Designing a minibinder against pyrroloquinoline quinone synthesis protein D

Our target was pyrroloquinoline quinone synthesis protein D from Rhodobacterales, or possibly one domain of it: MSRLELSPESVPQLARHARLRFDQSRQHWVLLVPERVMTPDEICVEILQACDGQETVAGLTALFERKYVAEPGVIAREVLALLQDLADRGYLIDREAA

Our starting point was an 82-residue minibinder: MKEYSEKDPRVKSLVEFVKRYYREEKGEKVKEILKILDFGEGRYEITLIVQDEDDPDSPPRVRTFNVEPLSRKDLLKKLKKQ

The two are predicted to dock like this:
């Protein structure tokens, strides 16, 4: 099966078996996947919370560019890199790739 | 790589989380933690034995549970709120 390759036009959403949860006992967010938990840092949580299947990667990038200041291209590159890593692991889908 | 026993206070919250994960997400009781490997940087591998919580006669099973960071530390350092 070919790799799902994300682009600024992709519309990302967490896969059905990947769930973002706040862990009350440890007081931080976790990404629950089969037989594994990932511990996202604060910015990864914000990006994943915005992946609702309604917004393109470019749109997500624009949202974060309105909240944060960074050198040109940094937010776009890092958002895409995070989402591509999750897609490579099967934890993220592109709603427009149907 | 370091190995911890489940009684080591450095892994107490991790052990509690793993037990809760299996109970709440899988309906399984953790019967024994066989080993906890710490690979550094928030990465762990826990080998454990579970049994169905609602069937005490079910055979126990070995599970491998992984903890892995998801970090964009370089991005965090470069961002400033507007």
């Amino acid at each position: 099966m070919s790799r799902l390759e994300l682009s600024p036009e992709s519309v990302p959403q967490l896969a059905r078996h990947a769930r973002l949860r706040f862990d009350q006992s440890r007081q931080h967010w976790v990404l629950l996947v089969p037989e594994r938990v990932m511990t996202p840092d604060e910015i990864c949580v914000e990006i994943l919370q915005a992946c609702d299947g309604q917004e393109t990667v470019a749109g997500l990038t624009a949202l974060f560019e309105r909240k944060y200041v960074a050198e040109p291209g940094v937010i776009a590159r890092e958002v895409l890199a995070l989402l591509q890593d999750l897609a490579d692991r099967g934890y993220l889908i592109d709603r427009e790739a149907a | 790589m370091k190995e911890y026993s489940e009684k080591d206070p450095r892994v107490k919250s991790l052990v509690e989380f793993v037990k809760r994960y299996y109970r709440e997400e899988k309906g399984e009781k953790v019967k024994e933690i066989l080993k906890i490997l710490d690979f550094g940087e928030g990465r762990y591998e826990i080998t454990l034995i579970v049994q169905d919580e609602d069937d005490p006669d079910s055979p126990p099973r070995v599970r491998t549970f992984n903890v892995e960071p998801l970090s964009r530390k370089d991005l965090l350092k470069k961002l400033k709120k507007q």

The site ran along an exposed target strand, from Arg36 to Pro40, and onto the neighbouring helices. The binder paired its fourth strand with that edge, laid its first helix across the target's sheet, and trailed its C-terminal tail past target Ile43 toward Tyr68 and Val69. Every structure and every verdict on binding here was computed, and none was measured.

In each round, a script made one or more swaps in the best design so far, which I'll call the incumbent.

Round one was L75Y+K80L, in the tail. Leu75 had rested on target Ile43 and Glu78, while Lys80 shared a backbone hydrogen bond with target Val69. According to the prediction, the pair made the binder worse at holding the target. Tyr75 kept only Glu78, and Leu80 lost the backbone bond, so either swap may have loosened the tail.

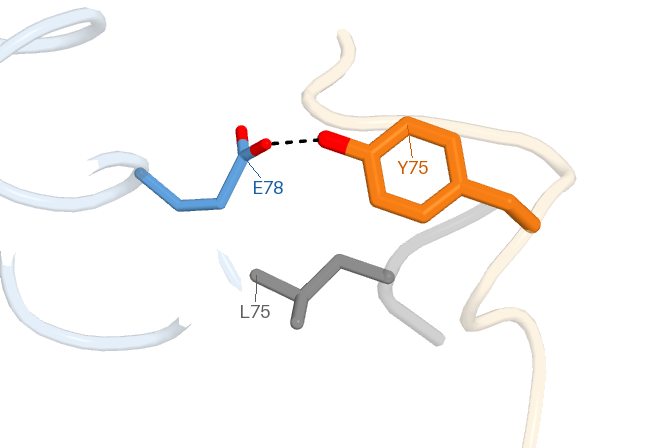
L75Y beside target Glu78, with the old binder laid onto the new pose, the old side chain gray, the new one orange and the target blue. These views use one predicted model apiece and draw its polar contacts as dashes; the description keeps to bonds found in a majority of the models.

Round two was R20K, in the first helix, where Arg20 had formed a salt bridge with target Asp23 and a hydrogen bond with Ser25. This binder was a comparable predicted hit to the incumbent, which stayed. Lys20 only grazed Asp23, suggesting that those polar links contributed little.

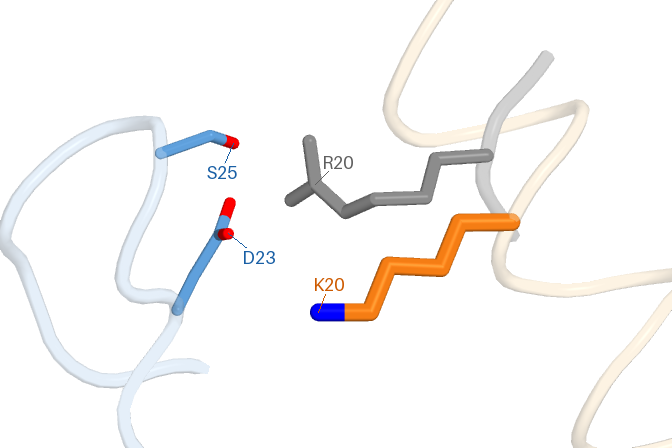
R20K with target Asp23 and Ser25.

Round three was E68L+L79E. On the pairing strand, Glu68 had bridged to target Arg36 and Arg89 and leaned on Met38; in the tail, Leu79 had nestled against target Ile43, Tyr68 and Ile75. The variant lost a great deal of predicted affinity. Leu68 kept the backbone pairing but none of the side-chain contacts, and Glu79 left the greasy patch. Removing a charge from beside arginines and adding one among hydrophobic groups could both have hurt.

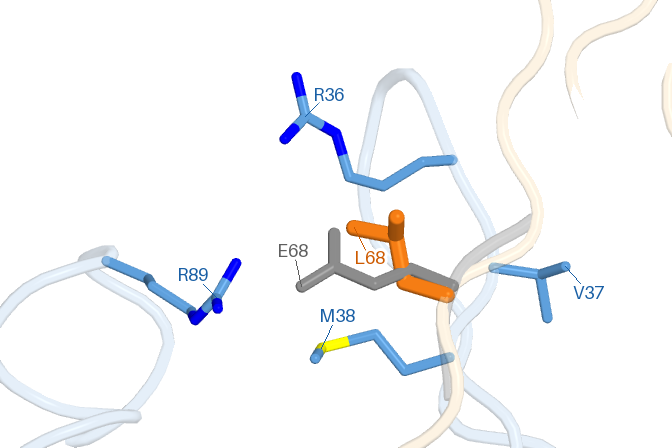
E68L with target Arg36, Val37, Met38 and Arg89.

Round four was D38S, at a second-strand position with no lasting target contact. By the prediction, the binder was no better or worse at holding on, and the incumbent stayed. The serine made no steady contact either, which probably explains the indifference.

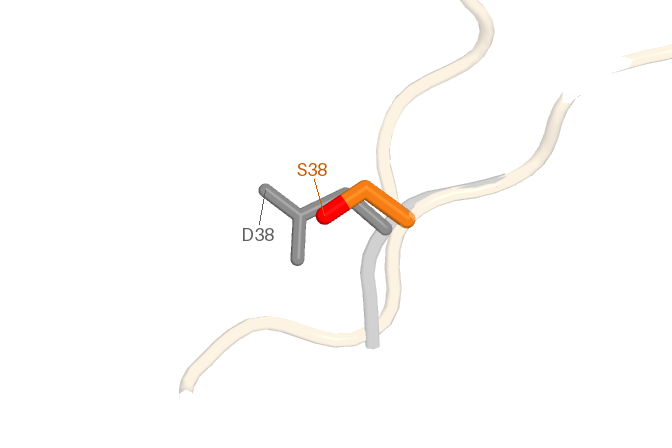
D38S, with no target residue near enough to draw.

Round five, E68N, again replaced the glutamate that bridged target Arg36 and Arg89. The model gave a hit comparable to the incumbent, so the swap was not kept. Asn68 hydrogen-bonded to Arg36 and preserved both the strand pairing and the contact with target Met38. Apparently a neutral polar side chain could stand in for the charge.

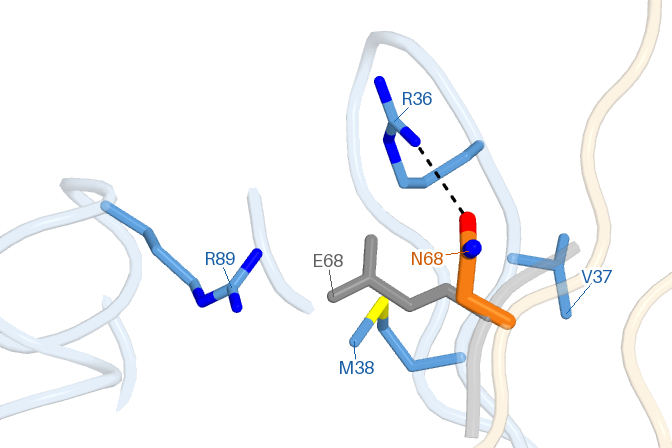
E68N with target Arg36, Val37, Met38 and Arg89.

Round six was S13D+L76S. Ser13, in the first helix, had brushed target Arg26, and Leu76, in the tail, had lain against target Asp41 and Ile43. The variant gained predicted affinity and became the incumbent. Asp13 made a backbone-mediated hydrogen bond with Arg26, and Ser76 hydrogen-bonded to Asp41. An acid near an arginine and a hydroxyl near a carboxylate are both plausible improvements, but we can't divide the credit.

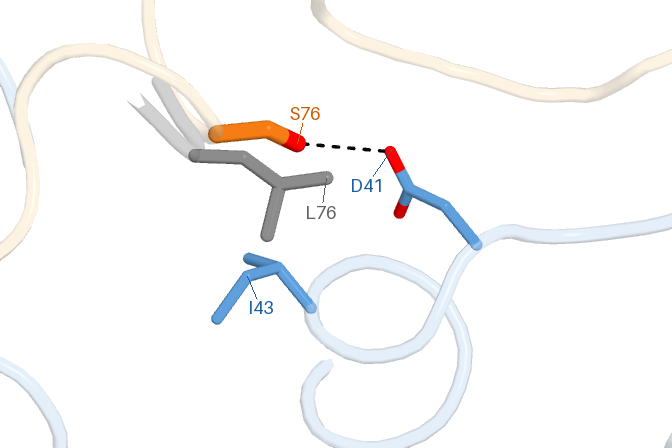
L76S with target Asp41 and Ile43.

Round seven was Y21F+L79Y. Tyr21, in the first helix, had touched target Leu32 and hydrogen-bonded to the backbone of Val33 and Glu35, while Leu79 still occupied its hydrophobic patch. The prediction had this binder holding the target less well. Phe21 touched target Leu32 and Val37 but had no hydroxyl to bond with, and Tyr79 lost target Ile75. Binder Tyr22 also let go of target Glu35, so weaker anchoring around that residue was one possible cause.

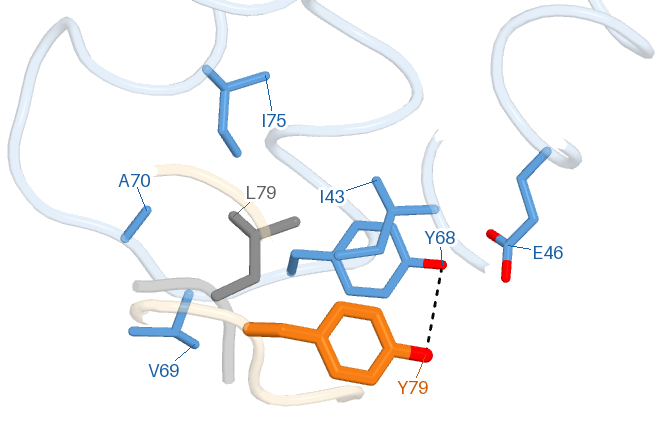
L79Y with target Ile43, Tyr68, Val69 and Ile75 among its neighbours.

Round eight was E53A+K73E, at two binder loop positions without a steady partner on the target. The result was a weaker predicted hit than the incumbent. Ala53 stayed out of contact, and Glu73 just reached target Asp41. Repulsion between the acids was conceivable, though the contacts explained little.

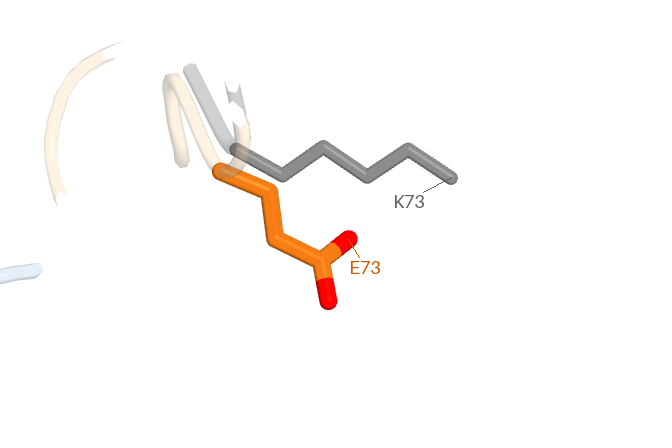
K73E, with no target residue within drawing distance.

Round nine was K78V, at a tail lysine that had only skimmed target Val69 and Ala70. The variant's computed affinity fell sharply. Val78 skimmed the same residues and target Val74, while binder Asp74 came close to the like-charged target Asp41 and binder Tyr21 lost its hydrogen bonds. The branched side chain may have rearranged the tail, but its own contacts didn't account for so large a loss.

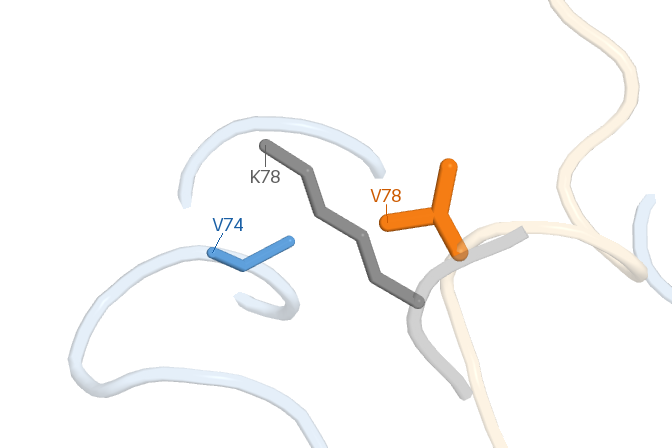
K78V with target Val74.

Round ten was L14F+Y21W, both in the first helix. Leu14 had scarcely reached target Arg26, whereas Tyr21 had engaged target Leu32, Val33 and Glu35. According to the prediction, the binder became far worse at holding the target. Phe14 settled against Arg26, but Trp21 traded the tyrosine's contacts for target Pro34, and binder Tyr22 lost Glu35. The indole may have been too bulky there, though it was never tested alone.

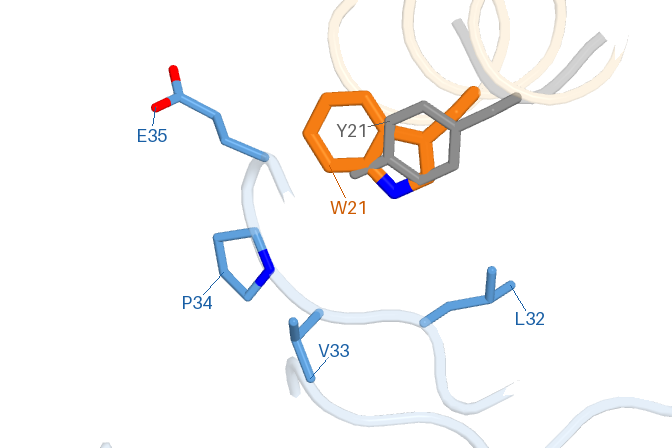
Y21W with target Leu32, Val33, Pro34 and Glu35.

Round eleven was Y22F+R63K. Tyr22 had pressed against target Glu35 and hydrogen-bonded to it, while Arg63, on the fourth strand, had hardly touched it. This binder was modelled as a weaker hit than the incumbent. Lys63 gained a salt bridge to Glu35, but Phe22 nearly lost contact. The new bridge perhaps failed to repay the missing hydroxyl.

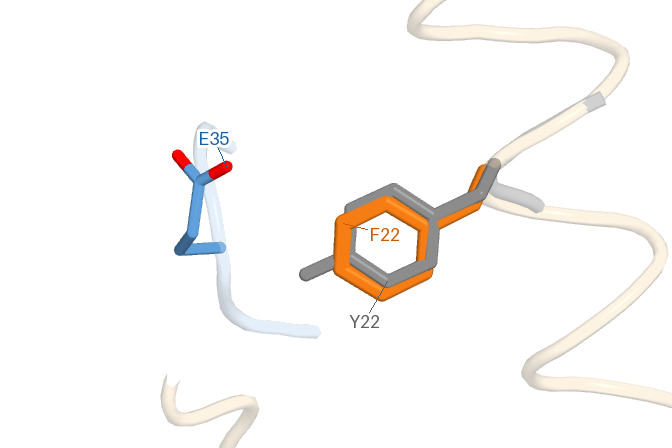
Y22F with target Glu35.

Round twelve was L70I. From the pairing strand, Leu70 had reached among target Met38, Pro40, Leu82 and Leu86. The variant lost predicted affinity. Ile70 kept the backbone bonds to target Thr39 and Asp41 and picked up Cys44, but missed both leucines. Isoleucine branches closer to the backbone, so its shape probably suited this pocket less well.

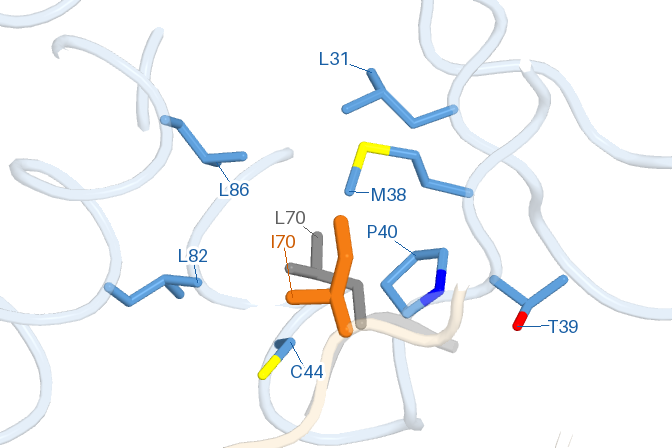
L70I amid target residues including Met38, Pro40, Cys44, Leu82 and Leu86.

Round thirteen was N66E+R72Y. Asn66 had paired with the target strand and lain against its Arg36; Arg72, early in the tail, had bridged to target Glu78 and touched Leu82. The swaps left the binder with a far poorer predicted hold. Glu66 added a salt bridge to Arg36, while Tyr72 rested on target Ala81 and Leu82 without the bridge to Glu78. Losing that charge pair was a plausible cause, although Glu66 could have contributed.

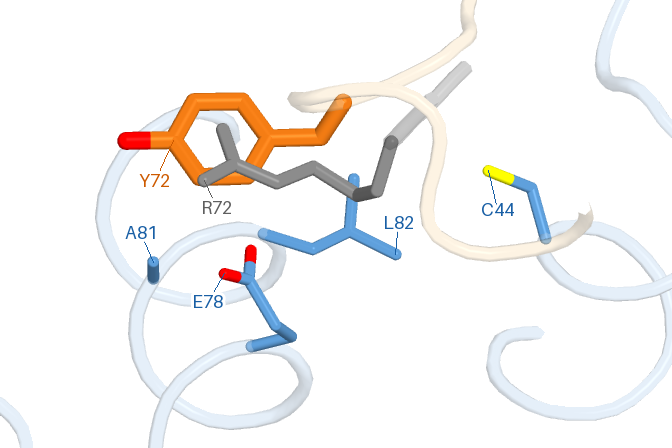
R72Y with target Cys44, Glu78, Ala81 and Leu82.

Round fourteen was R63N+E68V. Arg63 had been at the fringe of target Glu35, and Glu68 had held target Arg36 and Arg89. The computed hit was weaker than the incumbent. Asn63 remained peripheral, and Val68 kept the strand pairing and touched target Arg36 and Met38 without any salt bridge. Together with the leucine and asparagine results, this suggested that binder position 68 preferred a hydrogen-bond acceptor, although neither hydrophobic swap came alone.

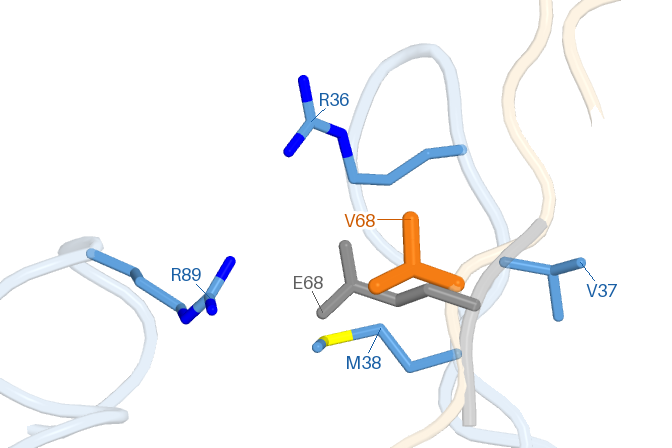
E68V with target Arg36, Val37, Met38 and Arg89.

Round fifteen was N66H+L79Y. Asn66 had made backbone bonds to target Glu35 and Val37 alongside Arg36, and Leu79 had covered target Ile43, Tyr68 and Ile75. The variant gained modelled affinity and took over as incumbent. His66 kept the asparagine's contacts, Tyr79 exchanged the patch for a backbone bond with target Val69, and binder Asp74 bridged to target Arg77. Since L79Y had also appeared in round seven's losing pair, its companion swap probably mattered, but neither change was isolated.

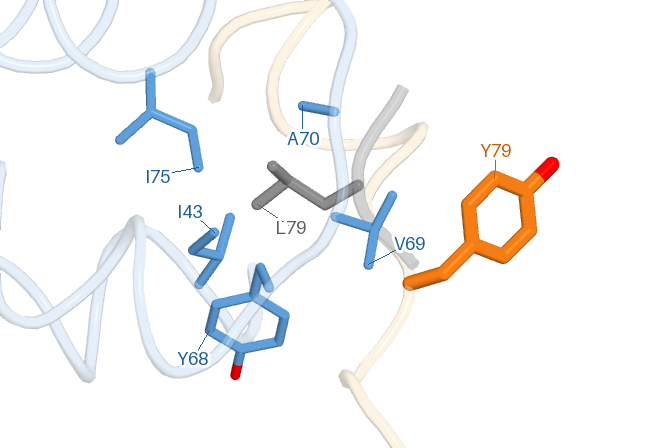
L79Y with target Ile43, Tyr68, Val69, Ala70 and Ile75.

Round sixteen was E41K, at a binder loop position with no persistent target contact. The predicted hold was neither better nor worse, and the incumbent remained. Lys41 found no partner either, so the reversed charge was presumably too remote to matter.

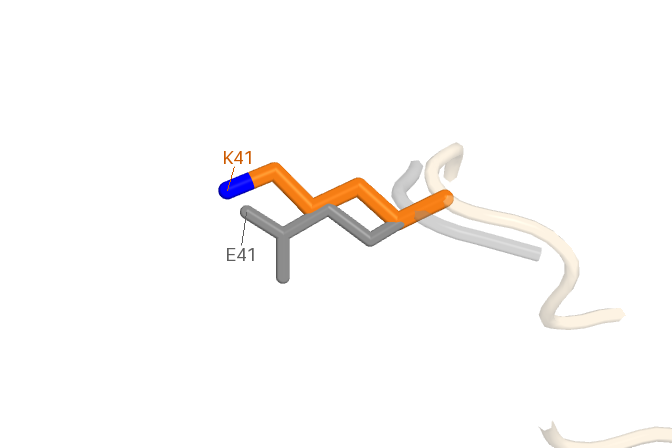
E41K, with no target residue close enough to show.

Round seventeen was V67A, on the pairing strand, where Val67 had sat against target Val37. This binder was a stronger predicted hit than the incumbent and replaced it. Ala67 made only glancing contact, but binder Phe17 gained target Val30 and Leu32, and binder Tyr21 leaned on target Glu35, although a few polar links were lost. The smaller side chain may have let the helix settle closer to the target's sheet.

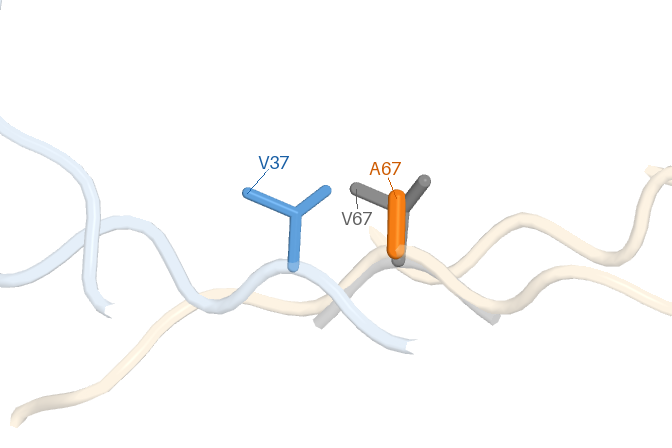
V67A with target Val37.

That design, carrying S13D+N66H+V67A+L76S+L79Y, was the best overall. Its interface was confidently modelled, and its predicted binding was far better than at the start.

Here is its sequence: MKEYSEKDPRVKDLVEFVKRYYREEKGEKVKEILKILDFGEGRYEITLIVQDEDDPDSPPRVRTFHAEPLSRKDLSKKYKKQ

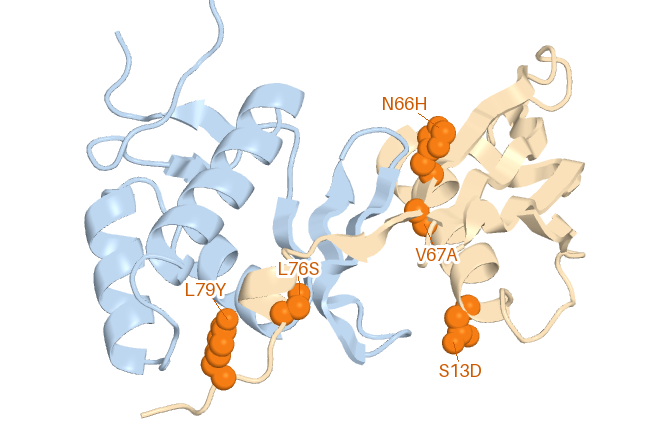
The final complex, with the target pale blue, the binder pale orange and side chains that differ from the start as orange spheres.

So what did this target want from a binder? The predictions favored a strand paired with the target's edge through binder positions 66, 68 and 70. Histidine served at 66, and a small alanine beat valine at 67. Position 68 did best with glutamate or asparagine facing target Arg36, and 70 with leucine reaching target Leu82 and Leu86.

On the binder's helix, the favored design laid Phe17 on the target's sheet and kept Tyr21 and Tyr22 hydrogen-bonding around target Glu35. In its tail, it retained Arg72 opposite target Glu78, kept Lys78, and offered Ser76 to target Asp41. Like Asp13, His66 and Tyr79, that serine was supported only as half of a pair.

The clearest things to avoid, by these predictions, were isoleucine at binder position 70 and valine at 78. With less certainty, because the swaps came in pairs, they also argued against a hydrophobic residue at 68, an acid at 73 or 79, tyrosine at 72 or 75, and giving up the hydroxyl at 21 or 22.